Target, a DUF3572 family protein from Sphingomonadales: MQSPLYDSQARLTILGKPPSPADGPAADPHALALNALGWVLGDGDRAARFLALTGLTPDSLRASLGEPGTLAAVIDFLRAHEPDLLAAADALGVEPEKLARTRERLGA

Starting design, a minibinder of 67 residues: SSEEEEEKEALEKEIAFLKKRIRILKRIIKEKEKSGSASTLEIELLKIRVEVLEADKKILKKRIKKL

The predicted pose of the binder on its target:
Amino acid sequence: MQSPLYDSQARLTILGKPPSPADGPAADPHALALNALGWVLGDGDRAARFLALTGLTPDSLRASLGEPGTLAAVIDFLRAHEPDLLAAADALGVEPEKLARTRERLGA
Amino acid sequence: SSEEEEEKEALEKEIAFLKKRIRILKRIIKEKEKSGSASTLEIELLKIRVEVLEADKKILKKRIKKL
């Protein structure tokens, strides 16, 4: 489900991804988790909580962007904080359940 | 095929959108570094957001090559 109110492109969010015409069920879980990470990092307090809970530093996070374990940790962070999960899913244009289930598709 | 061409055009539009967002974010980073208005952590997080967008762009380019 997409929210029409957010399709106006009035937002200048740098890491928010507009609804995509390629929104099929086979979307790459790696790309989805990366975009979720971008959303997590878009708010300073949320980013600090993520780094503290995962034990990552900015440098170690940057070095591990391709690692399934790091991306799984992003999904786990969202699953533990339902308001964040819902907001991230809305920003990404995907159903919250699809975002949450991405964890199982990452192979960590 | 016509379906492949439509998918390619959609992916190219998405890549162009990502490029624009990367450019804007890099400009914001430069402005904050020049002004000294942002903490070291804030700057590093912005740089990681650039890396995320670059990675997403690479994934999309890889999908175009498979068409």

The binder starts with two helices against the target. Its first helix meets the stretch from target Thr13 to Ser20, where a helix runs into a loop. Its second covers a hydrophobic surface that includes target Leu34, Leu37, Leu41, Leu61 and Leu65, with the positively charged Arg62 alongside.

All structures here are computed, as is every verdict on whether a change helps, hurts or preserves binding; nothing is measured. Each trial modifies the current lead, the best design so far, and is compared with it.

## Trial 1: Position 51

With Glu51 changed to Gln, the binder likely ranks below the starting design. Glu51 lies against target Arg62. Gln keeps that contact and adds target Leu65, but the binder shifts and its Arg21 loses target Leu15. Since Gln is similar in size but neutral, a negative charge may be useful beside target Arg62.

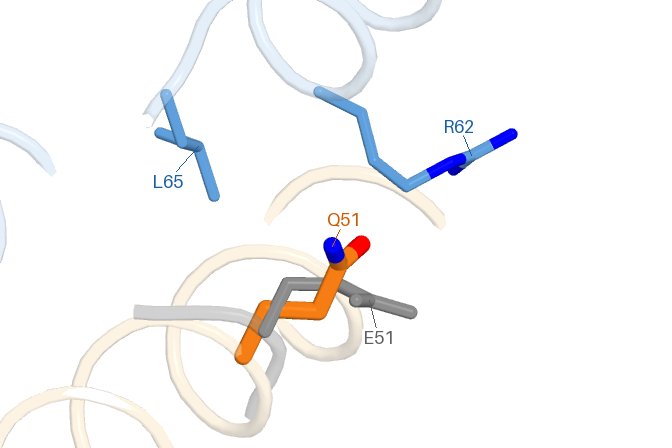
Glu51 to Gln near target Arg62 and Leu65, with the old side chain gray, the new one orange and target residues blue. In every panel, a dashed line is a polar contact in that particular model; the text follows the consensus of the predictions, so the two can differ.

## Trial 2: Positions 21, 51 and 52

The variant with Arg21 to Leu, Glu51 to Trp and Val52 to Trp shows greatly reduced predicted binding. It cannot be placed reliably on the target, so its contacts are unknown. Leu cannot make the side-chain hydrogen bonds of Arg21, and Trp may be too large where Val52 meets target Leu34, Leu37 and Leu65, but no single change can be blamed.

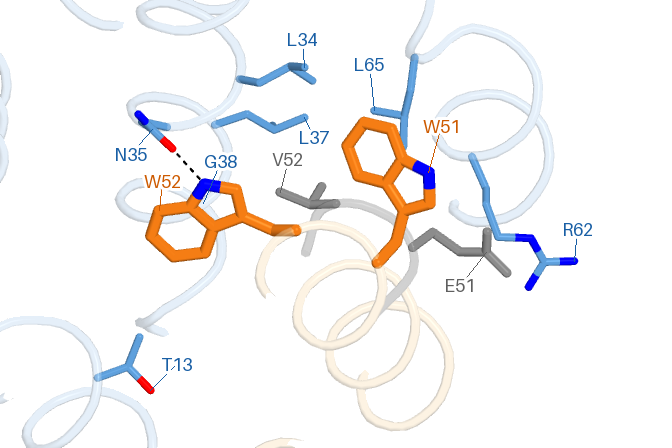
Val52 to Trp and Glu51 to Trp, with target Leu34, Leu37, Arg62 and Leu65.

## Trial 3: Position 21

The computed binding call for Arg21 to Ala is a loss. From the first helix, Arg21 hydrogen bonds to the backbone of target Thr13, Ile14 and Gly16 and rests against Leu15. Ala holds no lasting contact, the binder moves, and its Arg49 leaves target Leu41. A long hydrogen-bond donor seems to suit the backbone exposed at this target helix's end.

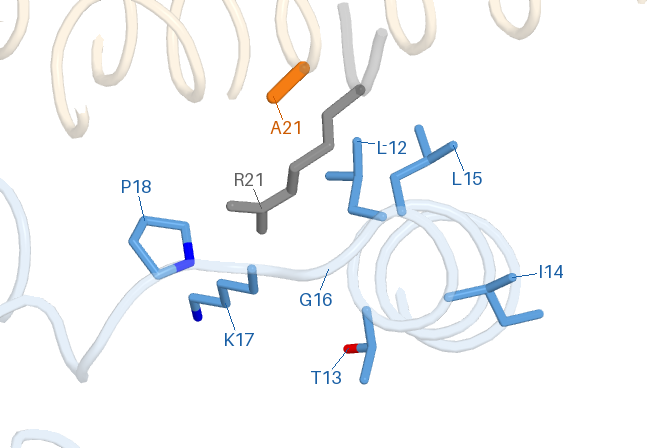
Arg21 to Ala, with target Thr13, Ile14, Leu15 and Gly16.

## Trial 4: Position 49

What Arg49 to Gln does, basically, is reduce predicted binding. Arg49 lies against target Leu15 and Leu41, whereas Gln hydrogen bonds to the backbone of target Gly38. The binder shifts, making some new contacts but separating its Ile59 from target Ala31. The new bond apparently does not repay the lost packing.

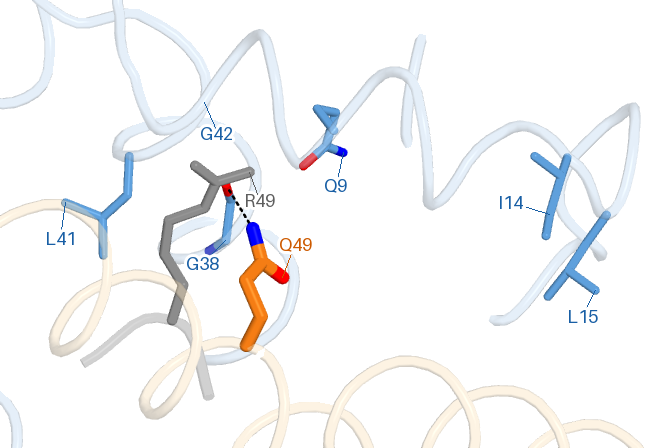
Arg49 to Gln, with target Leu15, Gly38 and Leu41.

## Trial 5: Positions 41, 52 and 53

With binder Leu41 changed to Ile, Val52 to Phe and Leu53 to Ile, the design likely ranks far below the current lead. No dependable complex emerges. The two binder leucines only graze the target, while Val52 sits among three target leucines, so crowding by Phe is a plausible but unproven cause.

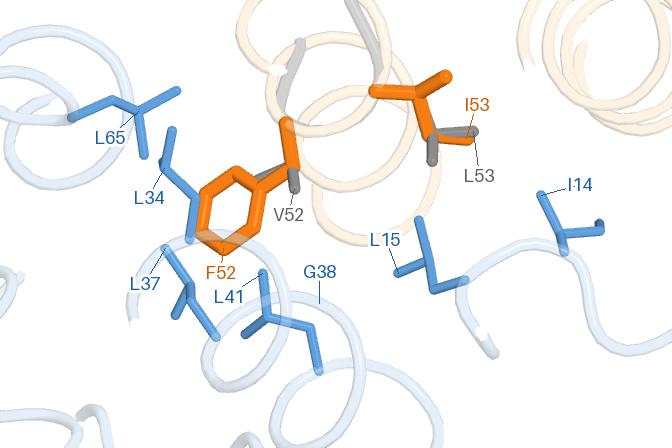
Val52 to Phe and Leu53 to Ile, laid onto the earlier design's pose, with target Leu15, Leu34, Leu37 and Leu65.

## Trial 6: Positions 44, 52 and 59

The variant combining Glu44 to Tyr, Val52 to Ser and Ile59 to Arg shows much weaker predicted binding. Its position on the target is uncertain. The changes remove a salt bridge to target Arg62 and put polar groups where the binder met the target's leucines and Ala31; any of these could contribute.

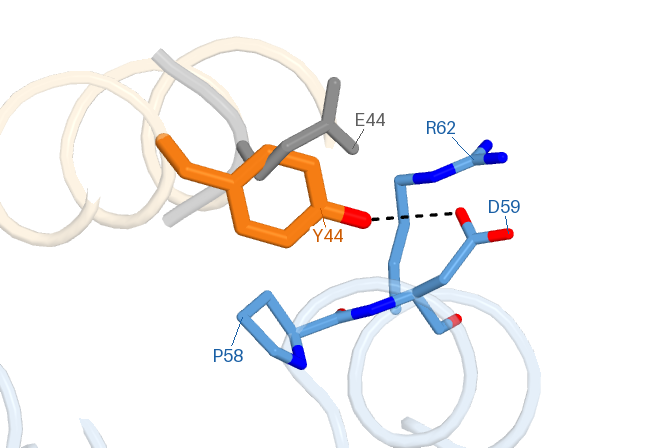
Glu44 to Tyr, with target Pro58, Asp59 and Arg62.

## Trial 7: Positions 44, 53 and 63

For Glu44 to Gln, Leu53 to Ile and Arg63 to Asp, the predicted result is a loss of binding strength. Gln44 still touches target Pro58 but gives up the salt bridge to Arg62, and Ile53 loses a faint contact with target Leu15. Asp63 sits near target Asp28, where like charges may repel. The binder also shifts, and these effects cannot be separated.

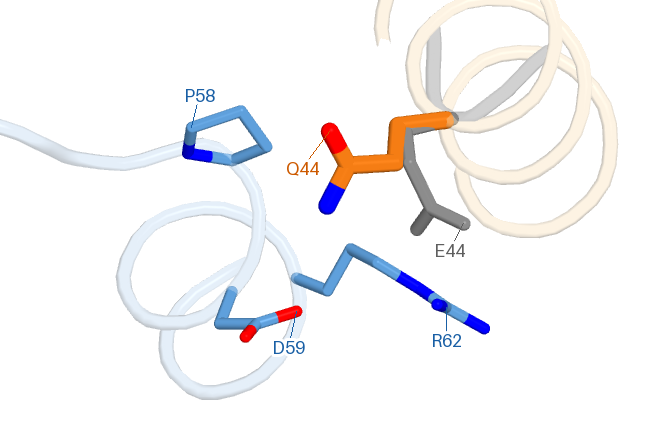
Glu44 to Gln, with target Pro58, Asp59 and Arg62.

## Trial 8: Positions 4, 6 and 55

What Glu4 to Lys, Glu6 to Ile and Ala55 to Leu do together is boost predicted binding. Ala55 hardly reaches target Leu34, while the longer Leu settles against both Leu34 and Leu65. The binder adjusts, bringing its Glu14 and Phe17 onto target Pro19. Positions 4 and 6 make no stable target contact before or after, so better hydrophobic packing is a reasonable explanation, though Leu55 is not tested alone. All three changes carry forward into the current lead.

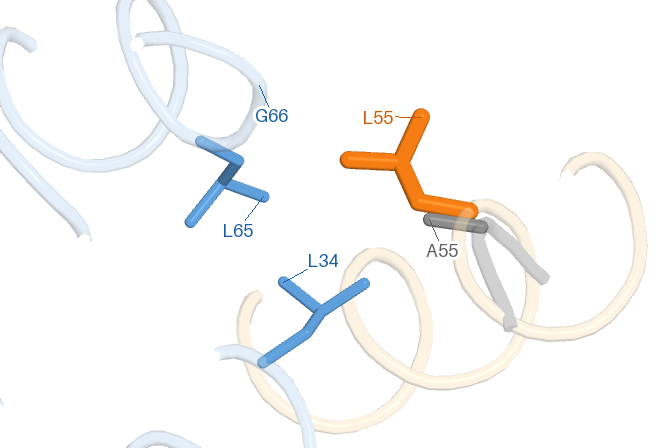
Ala55 to Leu, with target Leu34, Leu65 and Gly66.

## Trial 9: Positions 14, 41 and 55

With Glu14 changed to His, Leu41 to Met and Leu55 to Phe, the binder likely ranks below the current lead. His14 keeps target Pro19 but loses Pro18 and Ser20, and Phe55 keeps target Leu34 but loses Leu65. Met41 leans on target Pro58, and the first helix gains target Ser8 and Leu12, apparently without making up the difference.

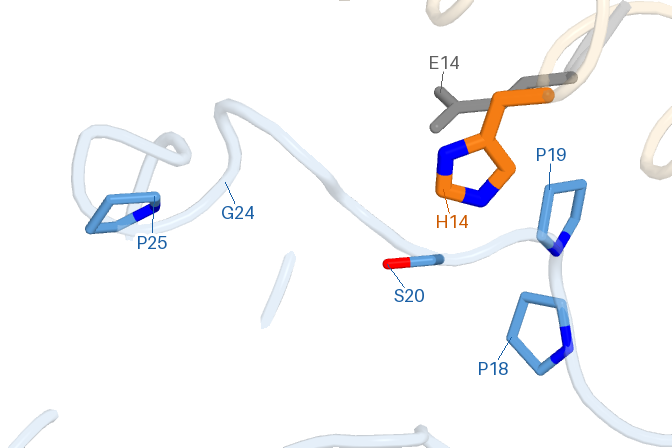
Glu14 to His, with target Pro18, Pro19 and Ser20.

## Trial 10: Positions 14, 17 and 51

The variant with Glu14 to Asn, Phe17 to His and Glu51 to Trp shows sharply reduced predicted binding. It has no trustworthy bound arrangement. In the current lead, Glu14 and Phe17 hold the target loop around Pro18 and Pro19, and Glu51 forms a salt bridge with target Arg62, so the changes may loosen both helices at once.

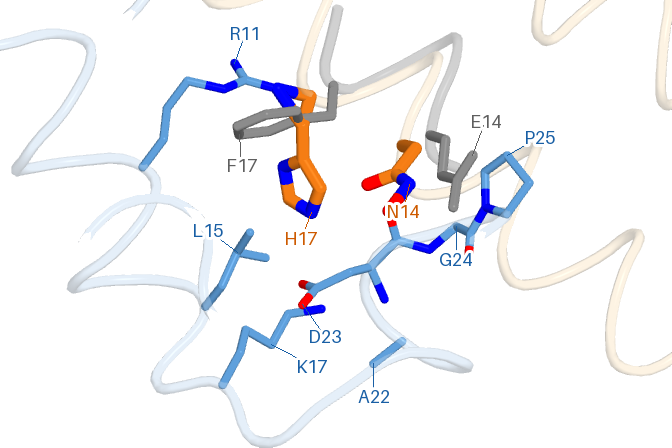
Glu14 to Asn and Phe17 to His, with target Leu15, Lys17 and Ala22.

## Trial 11: Positions 51, 52 and 55

The computed binding call for Glu51 to Ala, Val52 to Phe and Leu55 to Gln is a large loss. The modelled complex is too uncertain to read. Ala cannot keep the salt bridge to target Arg62, Phe may crowd the target's leucines, and polar Gln is probably a poorer partner for target Leu34 and Leu65.

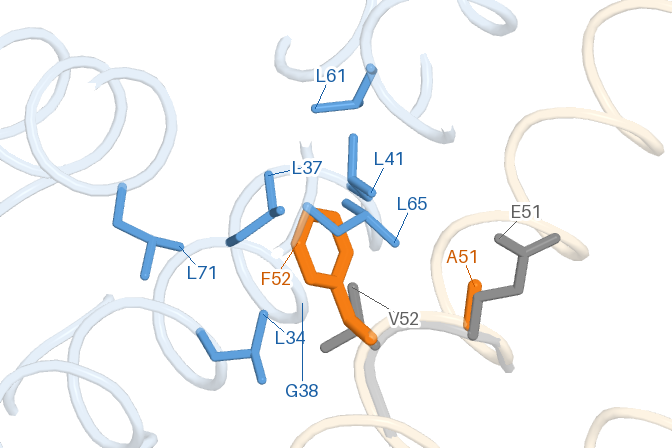
Val52 to Phe and Glu51 to Ala, laid onto the earlier design's pose, with target Leu34, Leu37, Leu61 and Leu65.

## Trial 12: Position 52

What Val52 to Ala does is boost predicted binding. Val presses against target Leu34, Leu37 and Leu65, which Ala only brushes. The gains appear elsewhere: binder Arg21 hydrogen bonds to target Asn35, binder Arg49 to the backbone of target Gly38, and binder Asp56 meets target Ala31.

A smaller side chain may let the helices seat better. That would fit the poor results with Trp and Phe; Ser is also small, but it is polar and comes with two other changes. Ala52 joins the current lead.

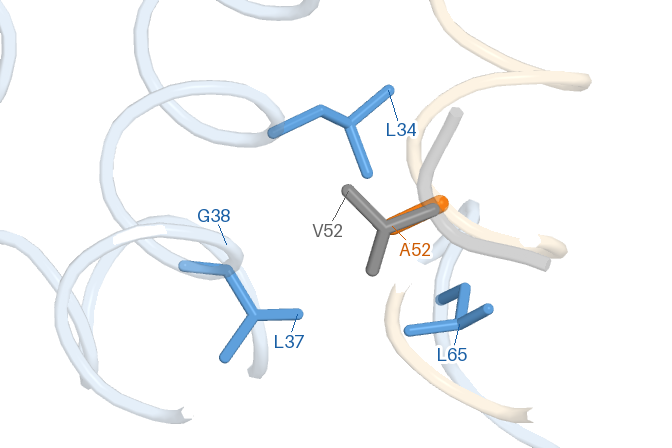
Val52 to Ala, with target Leu34, Leu37, Gly38 and Leu65.

## Trial 13: Position 37

With Ser37 changed to Trp, the binder likely ranks alongside the current lead. Ser37, in the binder's loop, has no lasting target contact, while Trp reaches target Leu5. This outlying contact seems to add little, and Ser stays.

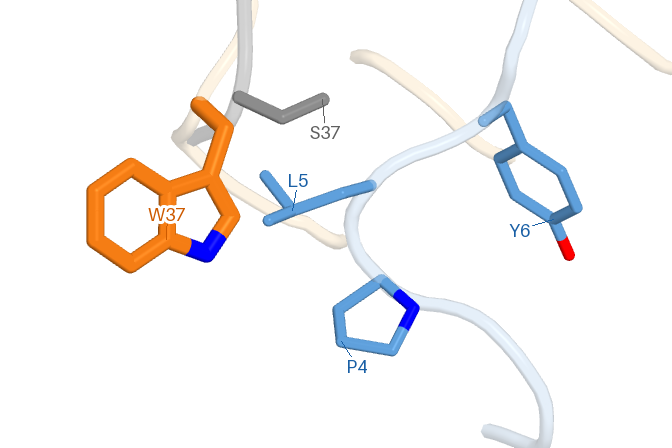
Ser37 to Trp, with target Pro4, Leu5 and Tyr6.

## Trial 14: Positions 47, 49 and 56

The variant with Lys47 to Glu, Arg49 to Asn and Asp56 to Val shows improved predicted binding. Glu47 replaces a positive charge near target Arg62 with a salt bridge, although binder Glu44 loses its own bridge there. Asn49 drops a hydrogen bond to target Ser8, keeps the one to the Gly38 backbone, and fits against target Gly38 and Leu41.

Val56 trades a hydrogen bond to target Asn35 for packing against it, while still covering target Ala31 and Leu34. Removing a charge from this largely nonpolar spot may help, but the credit belongs to the set. All three enter the current lead.

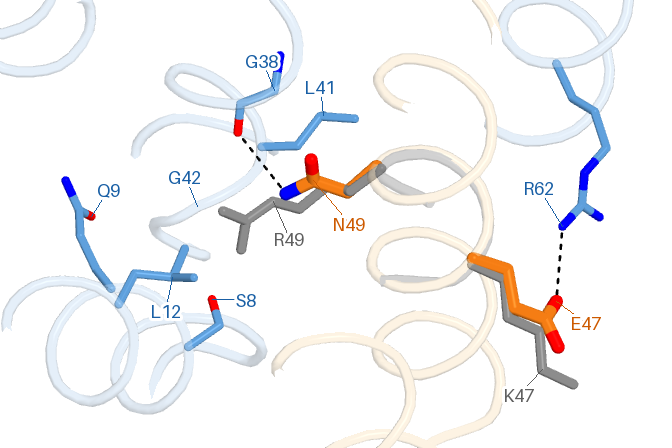
Arg49 to Asn and Lys47 to Glu, with target Ser8, Gly38, Leu41 and Arg62.

## Trial 15: Position 44

The computed binding call for Glu44 to Asp is essentially no change. Both touch target Pro58, and the shorter Asp avoids a close approach to the like charge of target Asp59. That repulsion is presumably minor, and Glu44 stays.

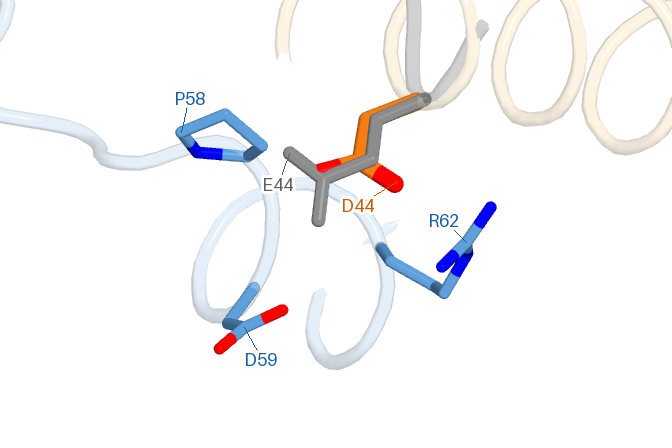
Glu44 to Asp, with target Pro58, Asp59 and Arg62.

## Trial 16: Position 41

Changing binder Leu41 to Phe basically leaves predicted binding as it is. Phe keeps target Pro58 and adds Ala48 and Leu51. However, the binder shifts, and its first helix gives up contacts with target Leu15, Pro19 and Ala22. Gains and losses may cancel, and the change is not kept.

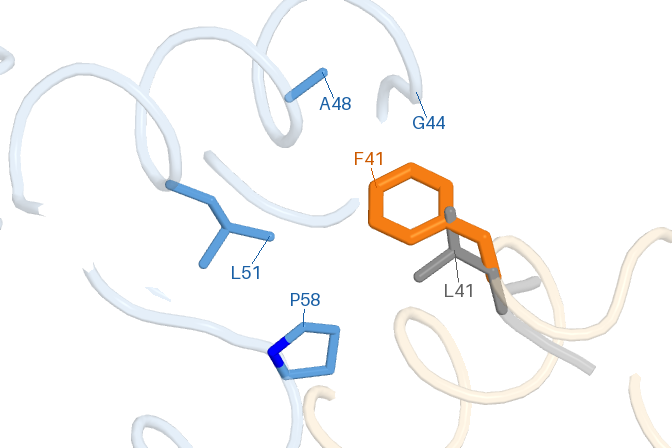
Binder Leu41 to Phe, with target Ala48, Leu51 and Pro58.

## Trial 17: Positions 25, 51 and 56

With Leu25 changed to Gln, Glu51 to Leu and Val56 to Pro, the binder likely ranks far below the current lead. Gln25 loses light contacts with target Ser8 and Leu12, Leu51 gains target Leu65 but forfeits the Arg62 salt bridge, and Pro56 loses target Asn35. The binder moves and sheds first-helix contacts. Proline lacks the backbone hydrogen a helix needs, so it may also distort the second helix.

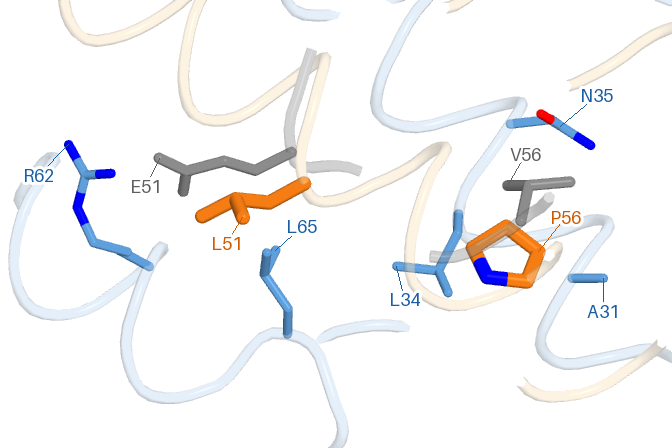
Val56 to Pro and Glu51 to Leu, with target Ala31, Leu34, Asn35, Arg62 and Leu65.

## Trial 18: Positions 45, 49 and 56

The variant with Leu45 to His, Asn49 to Gln and Val56 to Thr shows reduced predicted binding. His45, like Leu, only skims the target. Gln49 moves its backbone hydrogen bond from target Gly38 to Leu41, and Thr56 keeps target Ala31 but loses Leu34 and Asn35. Binder Glu51 also stops packing against target Arg62. A poorer fit along the second helix may be responsible.

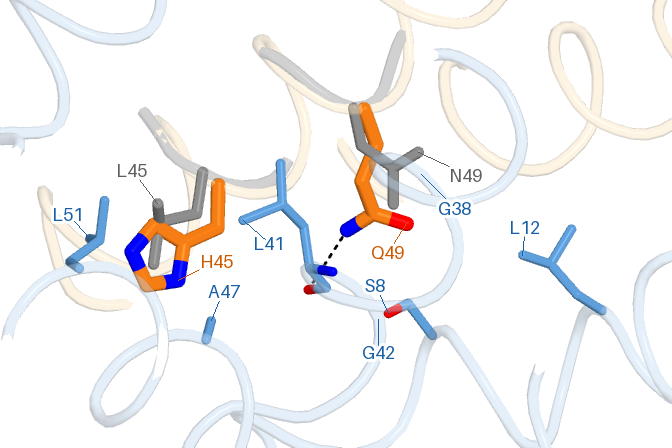
Asn49 to Gln and Leu45 to His, with target Gly38, Leu41, Ala47 and Leu51.

## Trial 19: Positions 47, 49 and 51

For Glu47 to Lys, Asn49 to Arg and Glu51 to Asp, the computed binding call is about even. Lys47 loses its salt bridge to target Arg62, while Asp51 maintains one. Arg49 touches target Leu41 without the Gly38 hydrogen bond. Undoing two changes from trial 14 at little cost hints that Val56 matters, though Asp51 clouds the comparison. The current lead stands.

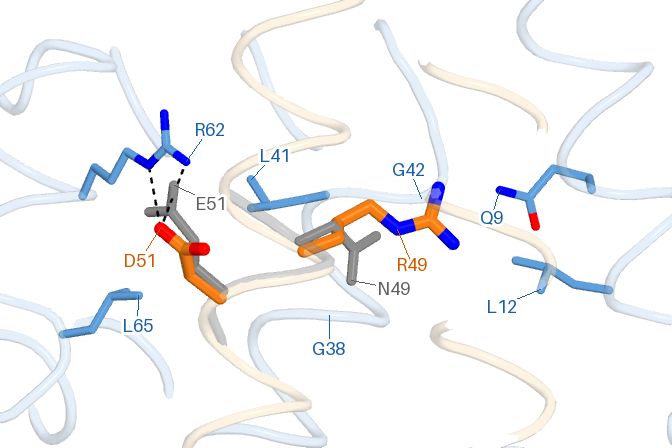
Asn49 to Arg and Glu51 to Asp, with target Gly38, Leu41 and Arg62.

## What this target wants

The best design overall comes from trial 14: SSEKEIEKEALEKEIAFLKKRIRILKRIIKEKEKSGSASTLEIELLEINVEALELVKKILKKRIKKL

It carries Glu4 to Lys, Glu6 to Ile, Lys47 to Glu, Arg49 to Asn, Val52 to Ala, Ala55 to Leu and Asp56 to Val. It is predicted to bind far better than the starting design, with a confidently modelled interface.

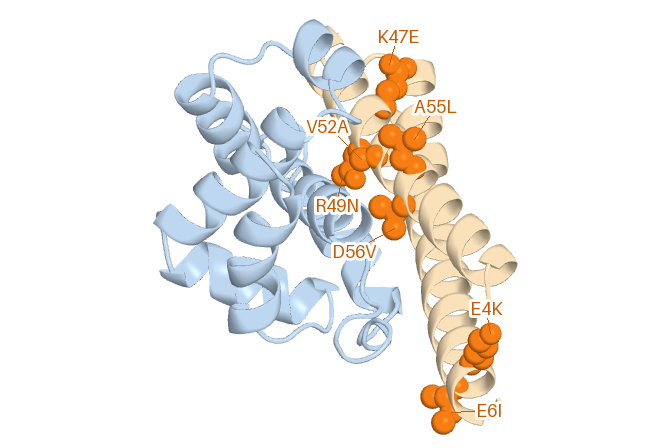
The whole final complex, with the target pale blue, the binder pale orange and side chains that differ from the start as orange spheres.

On the binder's second helix, the predictions favor a nonpolar face with carefully matched sizes. Ile48, never varied, lies against target Leu41, Pro58 and Leu61. Position 52 does best with small Ala, the only improvement shown by a single change. Grouped changes support Leu55 against target Leu34 and Leu65, and Val56 against target Ala31, Leu34 and Asn35. Beside this face, they favor an acidic residue at 51 for target Arg62, while position 49 accepts Asn or Arg.

On the first helix, the predictions favor keeping the long hydrogen-bond donor Arg21 and, less directly, Glu14 and aromatic Phe17 along the target's proline-rich loop.

Extra aromatic contacts at binder positions 37 and 41 bring no clear predicted benefit. The predictions argue against Ala at 21 and Gln at 49 or 51 and, from grouped changes only, against bulky rings at 52, polar replacements on the nonpolar face and proline within the second helix.